# Mutating a nanobody against MazF

The target is the mRNA interferase MazF from the Rhizobium/Agrobacterium group.

Target sequence: MKRGDVVTVILSSDLGKPRPAVVVQTDSMTESQLRTLLVCPITSFSSGPSIFRVPVEPTSTNGLKLQSEVMVDKISPASRQRIGDVIGTFDDVTMRRVERSMALALGFAG

Starting nanobody, numbered sequentially along the chain: QVQLQESGGGLVQAGGSLRLSCAASGYTSSTPPMGWYRQAPGKEREFVAAIYSESDTSYADSVKGRFTISRDNAKNTVYLQMNSLKPEDTAVYYCAARISTYSSDLYWGQGTQVTVSS

In silico complex, binder last:
Amino acid sequence: MKRGDVVTVILSSDLGKPRPAVVVQTDSMTESQLRTLLVCPITSFSSGPSIFRVPVEPTSTNGLKLQSEVMVDKISPASRQRIGDVIGTFDDVTMRRVERSMALALGFAG
Amino acid sequence: QVQLQESGGGLVQAGGSLRLSCAASGYTSSTPPMGWYRQAPGKEREFVAAIYSESDTSYADSVKGRFTISRDNAKNTVYLQMNSLKPEDTAVYYCAARISTYSSDLYWGQGTQVTVSS
């Protein structure tokens, strides 16, 4: 599992439905003894335009089935037991857009 | 074939305790996320507790502080310790397991009745 992988995850408090998410943490953090990974959930429901939401089209390589948004505003830790399989990966262009949105959300970009 | 078998239900006085057990069989890999749901007559089934790992458990607000979920991986068994029981806890309690992260479906046990008398 590496940065940019699209995974299934359960982020609800119950045994809810798995949802797609993208791994956004650096690979050295994934290889660490930390028990959680940082992910951004992916939704097919649009809440309107936002610089904290990154639109993505479904492709055979990213594993998505519908036009979707990466919800950078909902970045969350998830325990490894909540994370299912890797269903795809984002390309470098998509990941740069996610990274730019995260930098804005966290106040690192001017 | 995945099978979930609940036990430990029964009749108890308000303020009493019960321990429910759910033995799981029929899967060959990692310990799946498991939990408990309950359904009172005429109501929808509701979440009670879930366990993803010993450090990742969750509870419905109505049971926090009174119920404790735990797991014995060697026995493939999940427990629900129910303390300070109230008449409102009366329900059929169902064990549930998430065997696949690709499916929205849960595997369910047959249920065990818990009745709390006042």

Every structure here, and every gain, loss or tie, comes from computation rather than measurement.

## Candidate 1: D56L+S104V

The D56L+S104V variant is predicted to bind far worse than the starting design. In CDR2, D56 hydrogen-bonds to target S79 and forms a salt bridge with target R82, neither of which leucine can do. In CDR3, S104 rests against target K17. The variant cannot be placed reliably on MazF, and although the lost charge pair is my suspect, either mutation could be responsible.

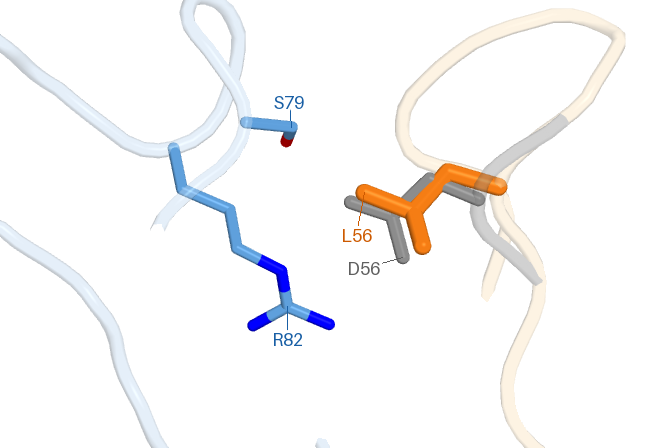
D56L overlaid on the earlier pose beside target S79 and R82, with the old side chain gray, the new one orange and target residues blue. Only one of the repeated predictions is pictured each time, with dashes for its possible hydrogen bonds; the text counts only contacts that most of the models share.

## Candidate 2: G35Y+Y52I

With G35Y+Y52I in place, predicted binding falls steeply. Y52 in CDR2 lies against target I10, L15, Q81 and R82 and hydrogen-bonds to the D14 backbone. Isoleucine gives up that broad ring, while tyrosine adds bulk at CDR1 position 35, where glycine only grazes target L15. No convincing complex emerges, and both changes are plausible causes.

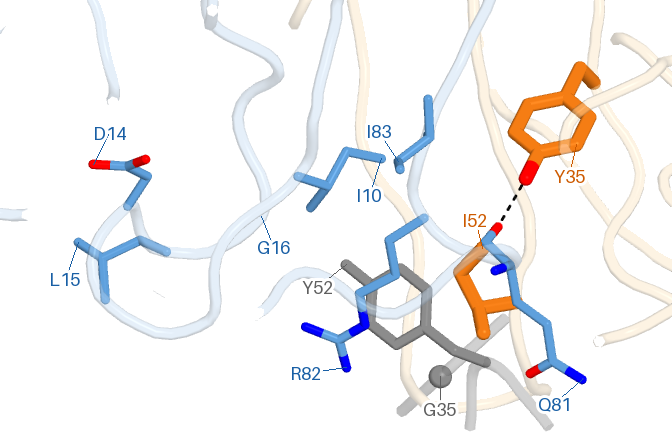
Y52I and G35Y with target I10, D14, L15, Q81 and R82.

## Candidate 3: S55D+D56Q

Relative to the starting design, S55D+D56Q makes a much poorer predicted binder. The pair shifts a negative charge one place along CDR2, to where serine just brushes target R35. Glutamine at 56 can still hydrogen-bond but cannot form the salt bridge to target R82. The binding mode becomes uncertain, so the neighboring acid apparently offers no rescue.

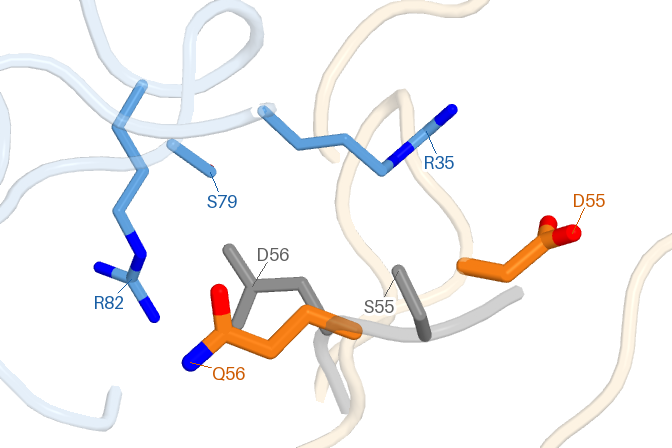
D56Q and S55D overlaid on the earlier pose, near target R35, S79 and R82.

## Candidate 4: T57I

The T57I variant is predicted to bind better than the starting design. Neither threonine nor isoleucine at this CDR2 position keeps a steady contact with MazF, so the contacts do not explain the gain. T57I is carried forward, and this becomes the working design.

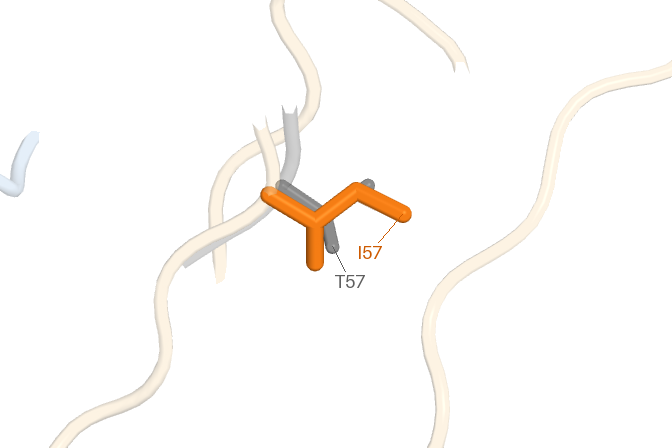
T57I, with no target residue near enough to be drawn.

## Candidate 5: M34F+Y52Q

With M34F+Y52Q in place, computed binding drops far below that of the working design. M34 in CDR1 has only a glancing contact with target L15, and phenylalanine is bulkier and stiffer. Glutamine at 52 replaces the ring lying against target I10 and L15 with a flexible polar chain. The modelled complex is unreliable, and the two effects cannot be separated.

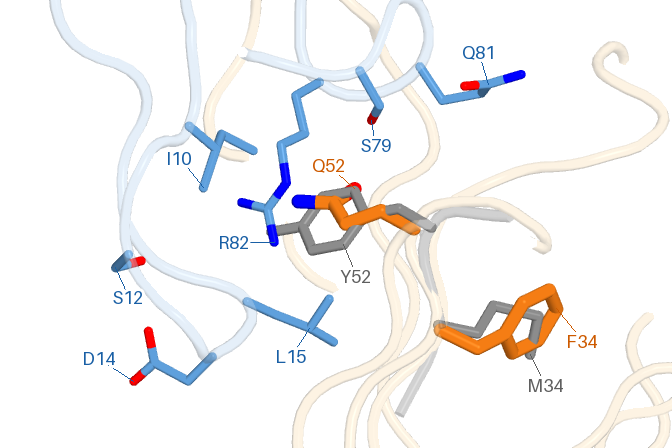
Y52Q and M34F overlaid on the earlier pose, with target I10, D14, L15, Q81 and R82.

## Candidate 6: R98M

Relative to the working design, R98M makes the nanobody a much weaker predicted binder. R98 in CDR3 leans on target I10 and hydrogen-bonds to the backbone of L15 and G16. Methionine keeps a long, greasy chain but has no hydrogen-bond donors, and the variant finds no dependable pose. I infer that the guanidinium group's hold on this target loop matters.

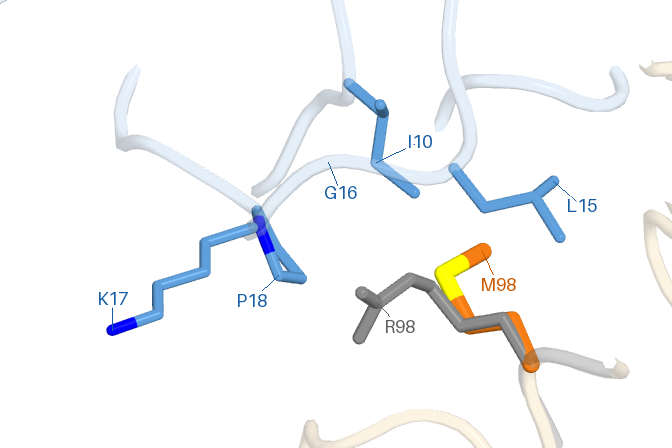
R98M overlaid on the earlier pose, with target I10, L15, G16 and P18.

## Candidate 7: R98L+Y102G

The R98L+Y102G variant is computed to bind far worse than the working design. Leucine cannot supply arginine's bonds to the target backbone, and glycine removes a CDR3 ring that touches target T8 and D85. The pose is unresolved. Given R98M, losing the arginine could be enough, so we learn little about position 102.

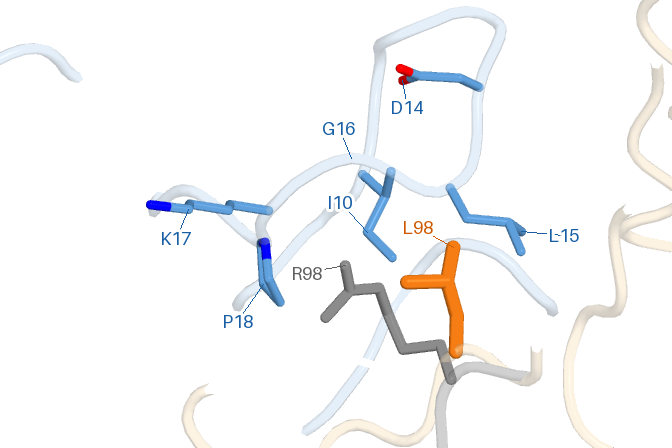
R98L overlaid on the earlier pose, with target I10, L15, G16 and P18.

## Candidate 8: Y52L

With Y52L in place, predicted binding falls sharply. This time position 52 changes alone, and the nanobody has no well-defined seat on MazF. Leucine is hydrophobic enough for target I10 and L15, but it probably lacks the reach and flat face needed to span from them to R82.

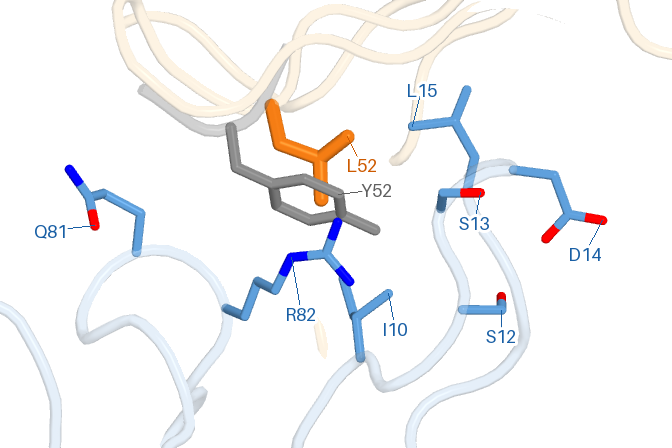
Y52L among target I10, D14, L15, Q81 and R82.

## Candidate 9: Y52D

Relative to the working design, Y52D gives a far poorer predicted binder, again without a trustworthy pose. Target R82 might seem to invite an acid, but the tyrosine also covers target I10 and L15. A short, charged side chain would probably leave that nonpolar surface bare and be costly to bury.

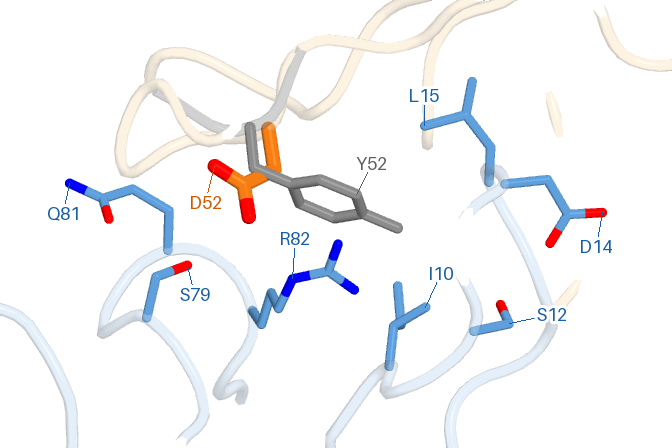
Y52D overlaid on the earlier pose, with target I10, D14, L15 and R82.

## Candidate 10: S55W+R98Y

The S55W+R98Y variant is predicted to bind much worse than the working design. Tryptophan puts a large ring at the edge of the interface near target R35. Tyrosine at 98 has a hydroxyl, but is unlikely to reproduce arginine's bonds to target L15 and G16. With the complex poorly defined, I cannot apportion the loss.

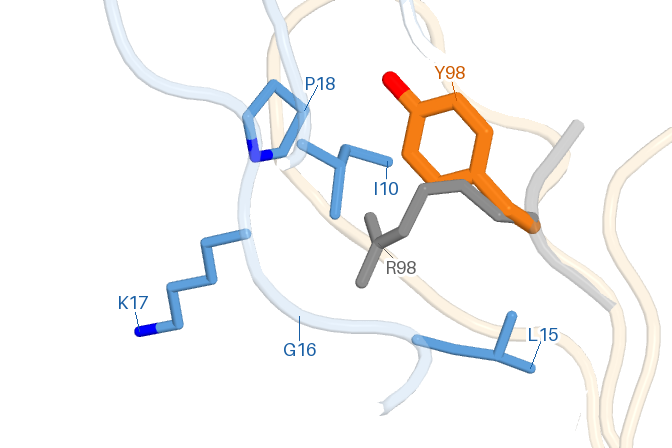
R98Y overlaid on the earlier pose, with target I10, L15, G16 and P18.

## Candidate 11: L106G

With L106G in place, computed binding falls a long way. L106 in CDR3 sits against target L15, a residue also held by the nanobody's Y37, A50, Y52 and R98. Glycine leaves no side chain there, and the pose becomes uncertain. It may both open the pocket around L15 and loosen CDR3.

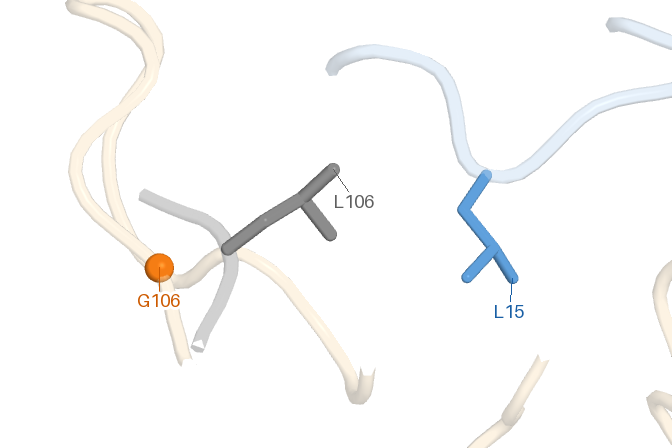
L106G overlaid on the earlier pose, beside target L15.

## Candidate 12: D56Y+L106Y

Relative to the working design, D56Y+L106Y makes a much poorer predicted binder. Tyrosine at 56 forfeits the salt bridge to target R82, while tyrosine at 106 may crowd target L15 where leucine fits. No reliable arrangement is found, and either could account for that.

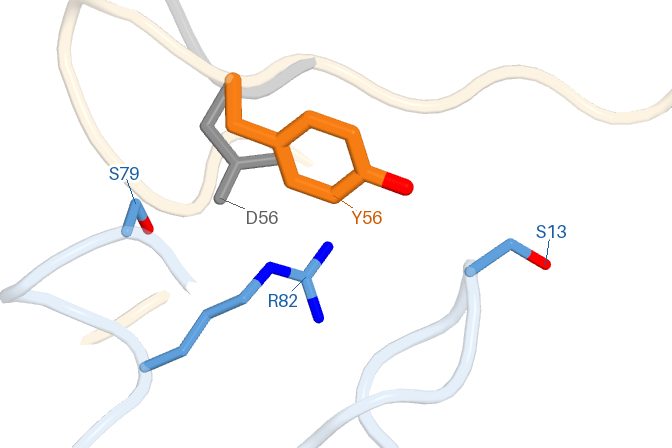
D56Y overlaid on the earlier pose, with target S13, S79 and R82.

## Candidate 13: G35P+R98F

The G35P+R98F variant is computed to bind far worse than the working design, and its placement is doubtful. Proline constrains the nanobody's backbone close to target L15. Phenylalanine at 98 offers the target loop no hydrogen bonds, which fits the other losses at this position, though the proline may contribute.

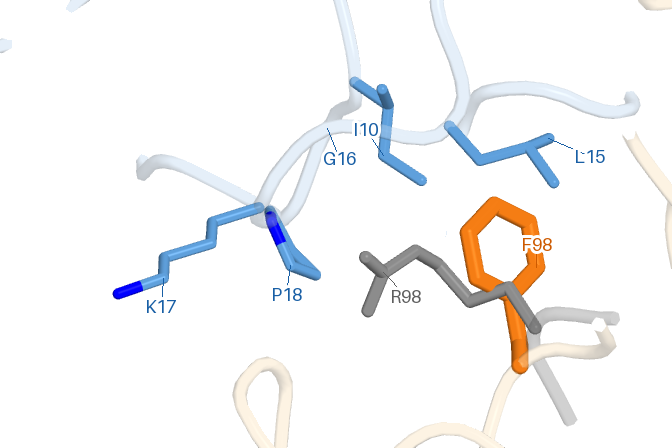
R98F overlaid on the earlier pose, with target I10, L15, G16 and P18.

## Candidate 14: Y102G+S104W

With Y102G+S104W in place, predicted binding rises. Where S104 touched target K17, tryptophan now spreads across target I10, P18, R82, I83 and G84. Position 102 loses its contacts with target T8 and D85, and the nanobody's T101 comes away from G84.

The indole's cover of a partly hydrophobic patch seems to outweigh those losses, and glycine may help CDR3 accommodate it. Neither mutation is tested alone, so the gain belongs to the pair. Both enter the working design.

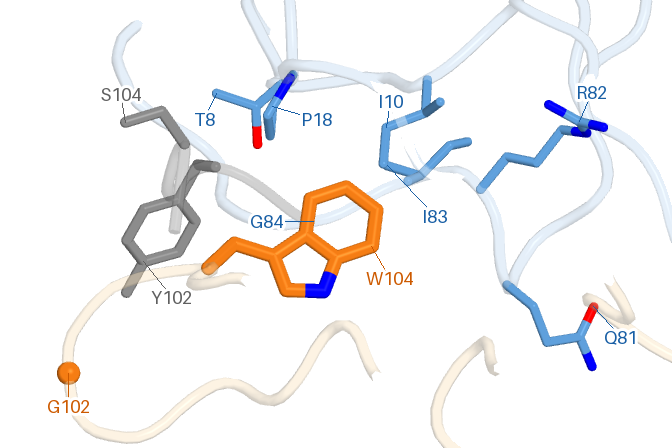
S104W and Y102G with target T8, I10, P18, R82, I83 and G84, the old binder overlaid on the new pose.

## Candidate 15: Y52F+S100R

Relative to the working design, Y52F+S100R makes a better predicted binder. Phenylalanine stays against target I10, L15 and R82, giving up the Q81 contact and the hydrogen bond to D14. This suggests that the ring matters more than the hydroxyl.

In CDR3, S100 scarcely reached target D85, whereas the longer arginine hydrogen-bonds to the backbone of target I83 and lies against G84. That is a plausible source of the gain, though the mutations are not separated. Both are kept.

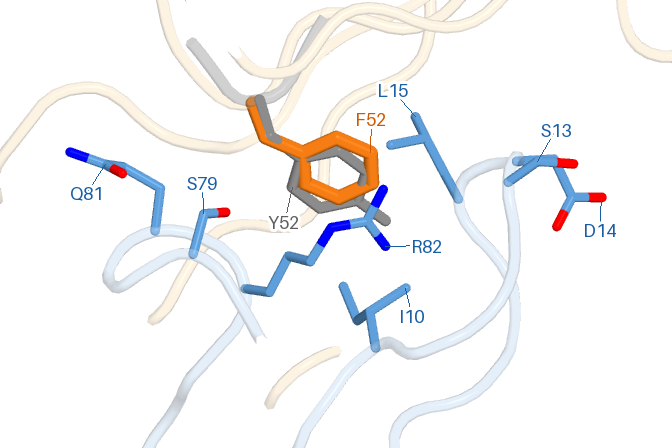
Y52F with target I10, D14, L15, Q81 and R82.

## Candidate 16: I57T+S58N

The I57T+S58N variant is predicted to bind about as well as the working design. Position 57 still makes no lasting target contact. Next to it in CDR2, asparagine does what serine did, touching target S13 and hydrogen-bonding to its backbone. A hydrogen bond that the nanobody's S55 makes to target R35 in the working design is lost. Small effects could be cancelling, and neither mutation is kept.

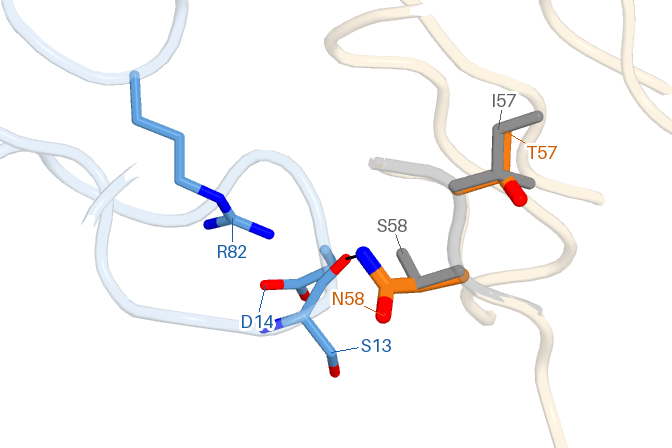
S58N and I57T near target S13, D14 and R82.

## Candidate 17: F52H+D56N

With F52H+D56N in place, computed binding falls heavily. Both changes look conservative, but histidine puts a smaller, polar ring against target I10 and L15, and asparagine removes the charge that pairs with target R82. The complex is no longer well determined, and either change could be the reason.

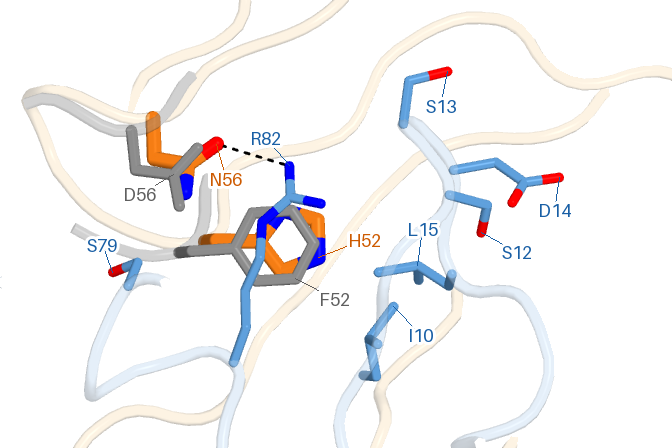
F52H and D56N with target I10, L15, S79 and R82.

## Candidate 18: F52R

Relative to the working design, F52R makes a far weaker predicted binder. Arginine touches target I10 and regains the hydrogen bond to the D14 backbone, but it loses L15 and brings a positive charge close to target R82.

The rest of CDR2 rearranges. S55 trades its bond to target R35 for bonds to Q81, D56 loses its bond to target S79 and touches Q81, and S53 leaves Q81. Repulsion and lost hydrophobic contact probably outweigh the new bonds.

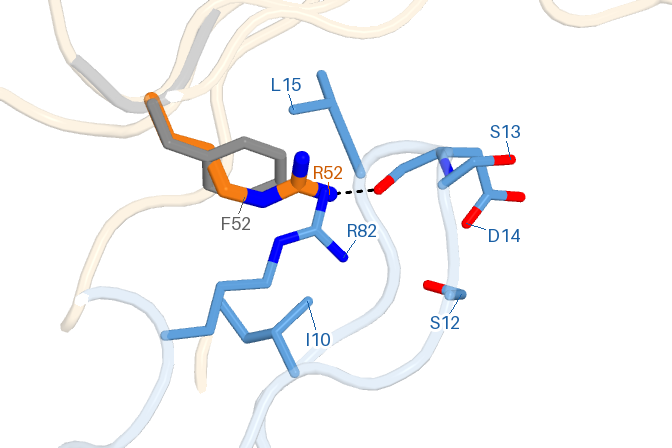
F52R with target I10, D14, L15 and R82, the old binder overlaid on the new pose.

## Candidate 19: R98E+W104S

The R98E+W104S variant is predicted to bind far worse than the working design. Glutamate reverses the charge at 98 and cannot donate hydrogen bonds to target L15 and G16. Serine removes the indole, which by now hydrogen-bonds to target T8 and covers I10, P18 and G84. With both CDR3 contacts altered at once, no credible pose remains.

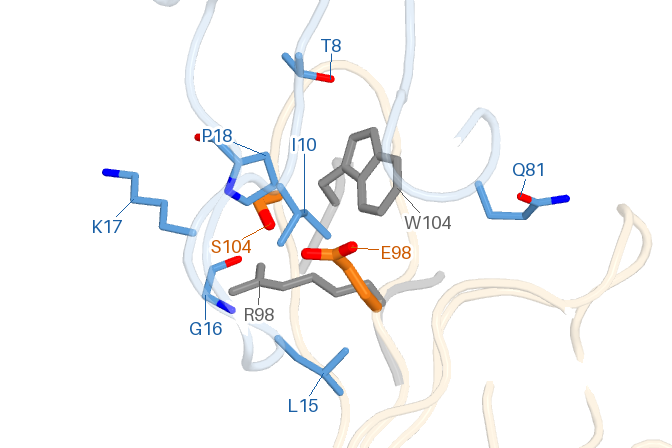
W104S and R98E overlaid on the earlier pose, with target T8, I10, L15, G16 and P18.

## What MazF wants from a binder

The best design is candidate 15, carrying Y52F+T57I+S100R+Y102G+S104W. It is predicted to bind far better than the starting nanobody, and its interface is modelled with confidence.

Final sequence: QVQLQESGGGLVQAGGSLRLSCAASGYTSSTPPMGWYRQAPGKEREFVAAIFSESDISYADSVKGRFTISRDNAKNTVYLQMNSLKPEDTAVYYCAARIRTGSWDLYWGQGTQVTVSS

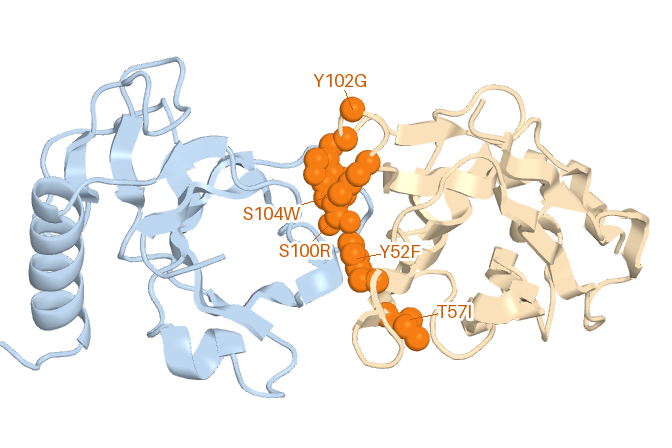
The final complex, with MazF pale blue, the nanobody pale orange and the side chains that differ from the start as orange spheres.

The predictions favor a binder that encloses target L15 and hydrogen-bonds to the backbone of its loop. On the nanobody, Y37, A50, F52 and L106 surround L15, while F47 rests on target S13 and D14. Y37, R98 and serine or asparagine at 58 supply the backbone bonds.

Position 52 appears to need a large, neutral aromatic ring, either phenylalanine or tyrosine. Arginine is favored at 98 and leucine at 106. Aspartate at 56 suits target S79 and R82, and every variant lacking it fares much worse, although it is never changed alone.

The predicted gains come with tryptophan at 104 alongside glycine at 102, and with arginine at 100 alongside F52. Both pairs put a large CDR3 side chain near target G84. Isoleucine at 57 also helps when introduced, for no reason the contacts reveal.

The predictions argue against aliphatic, small polar or charged replacements for the ring at 52, including a positive charge beside target R82. They also disfavor removing the acid at 56, giving up the hydrogen-bond donors at 98, or stripping away the side chain at 106.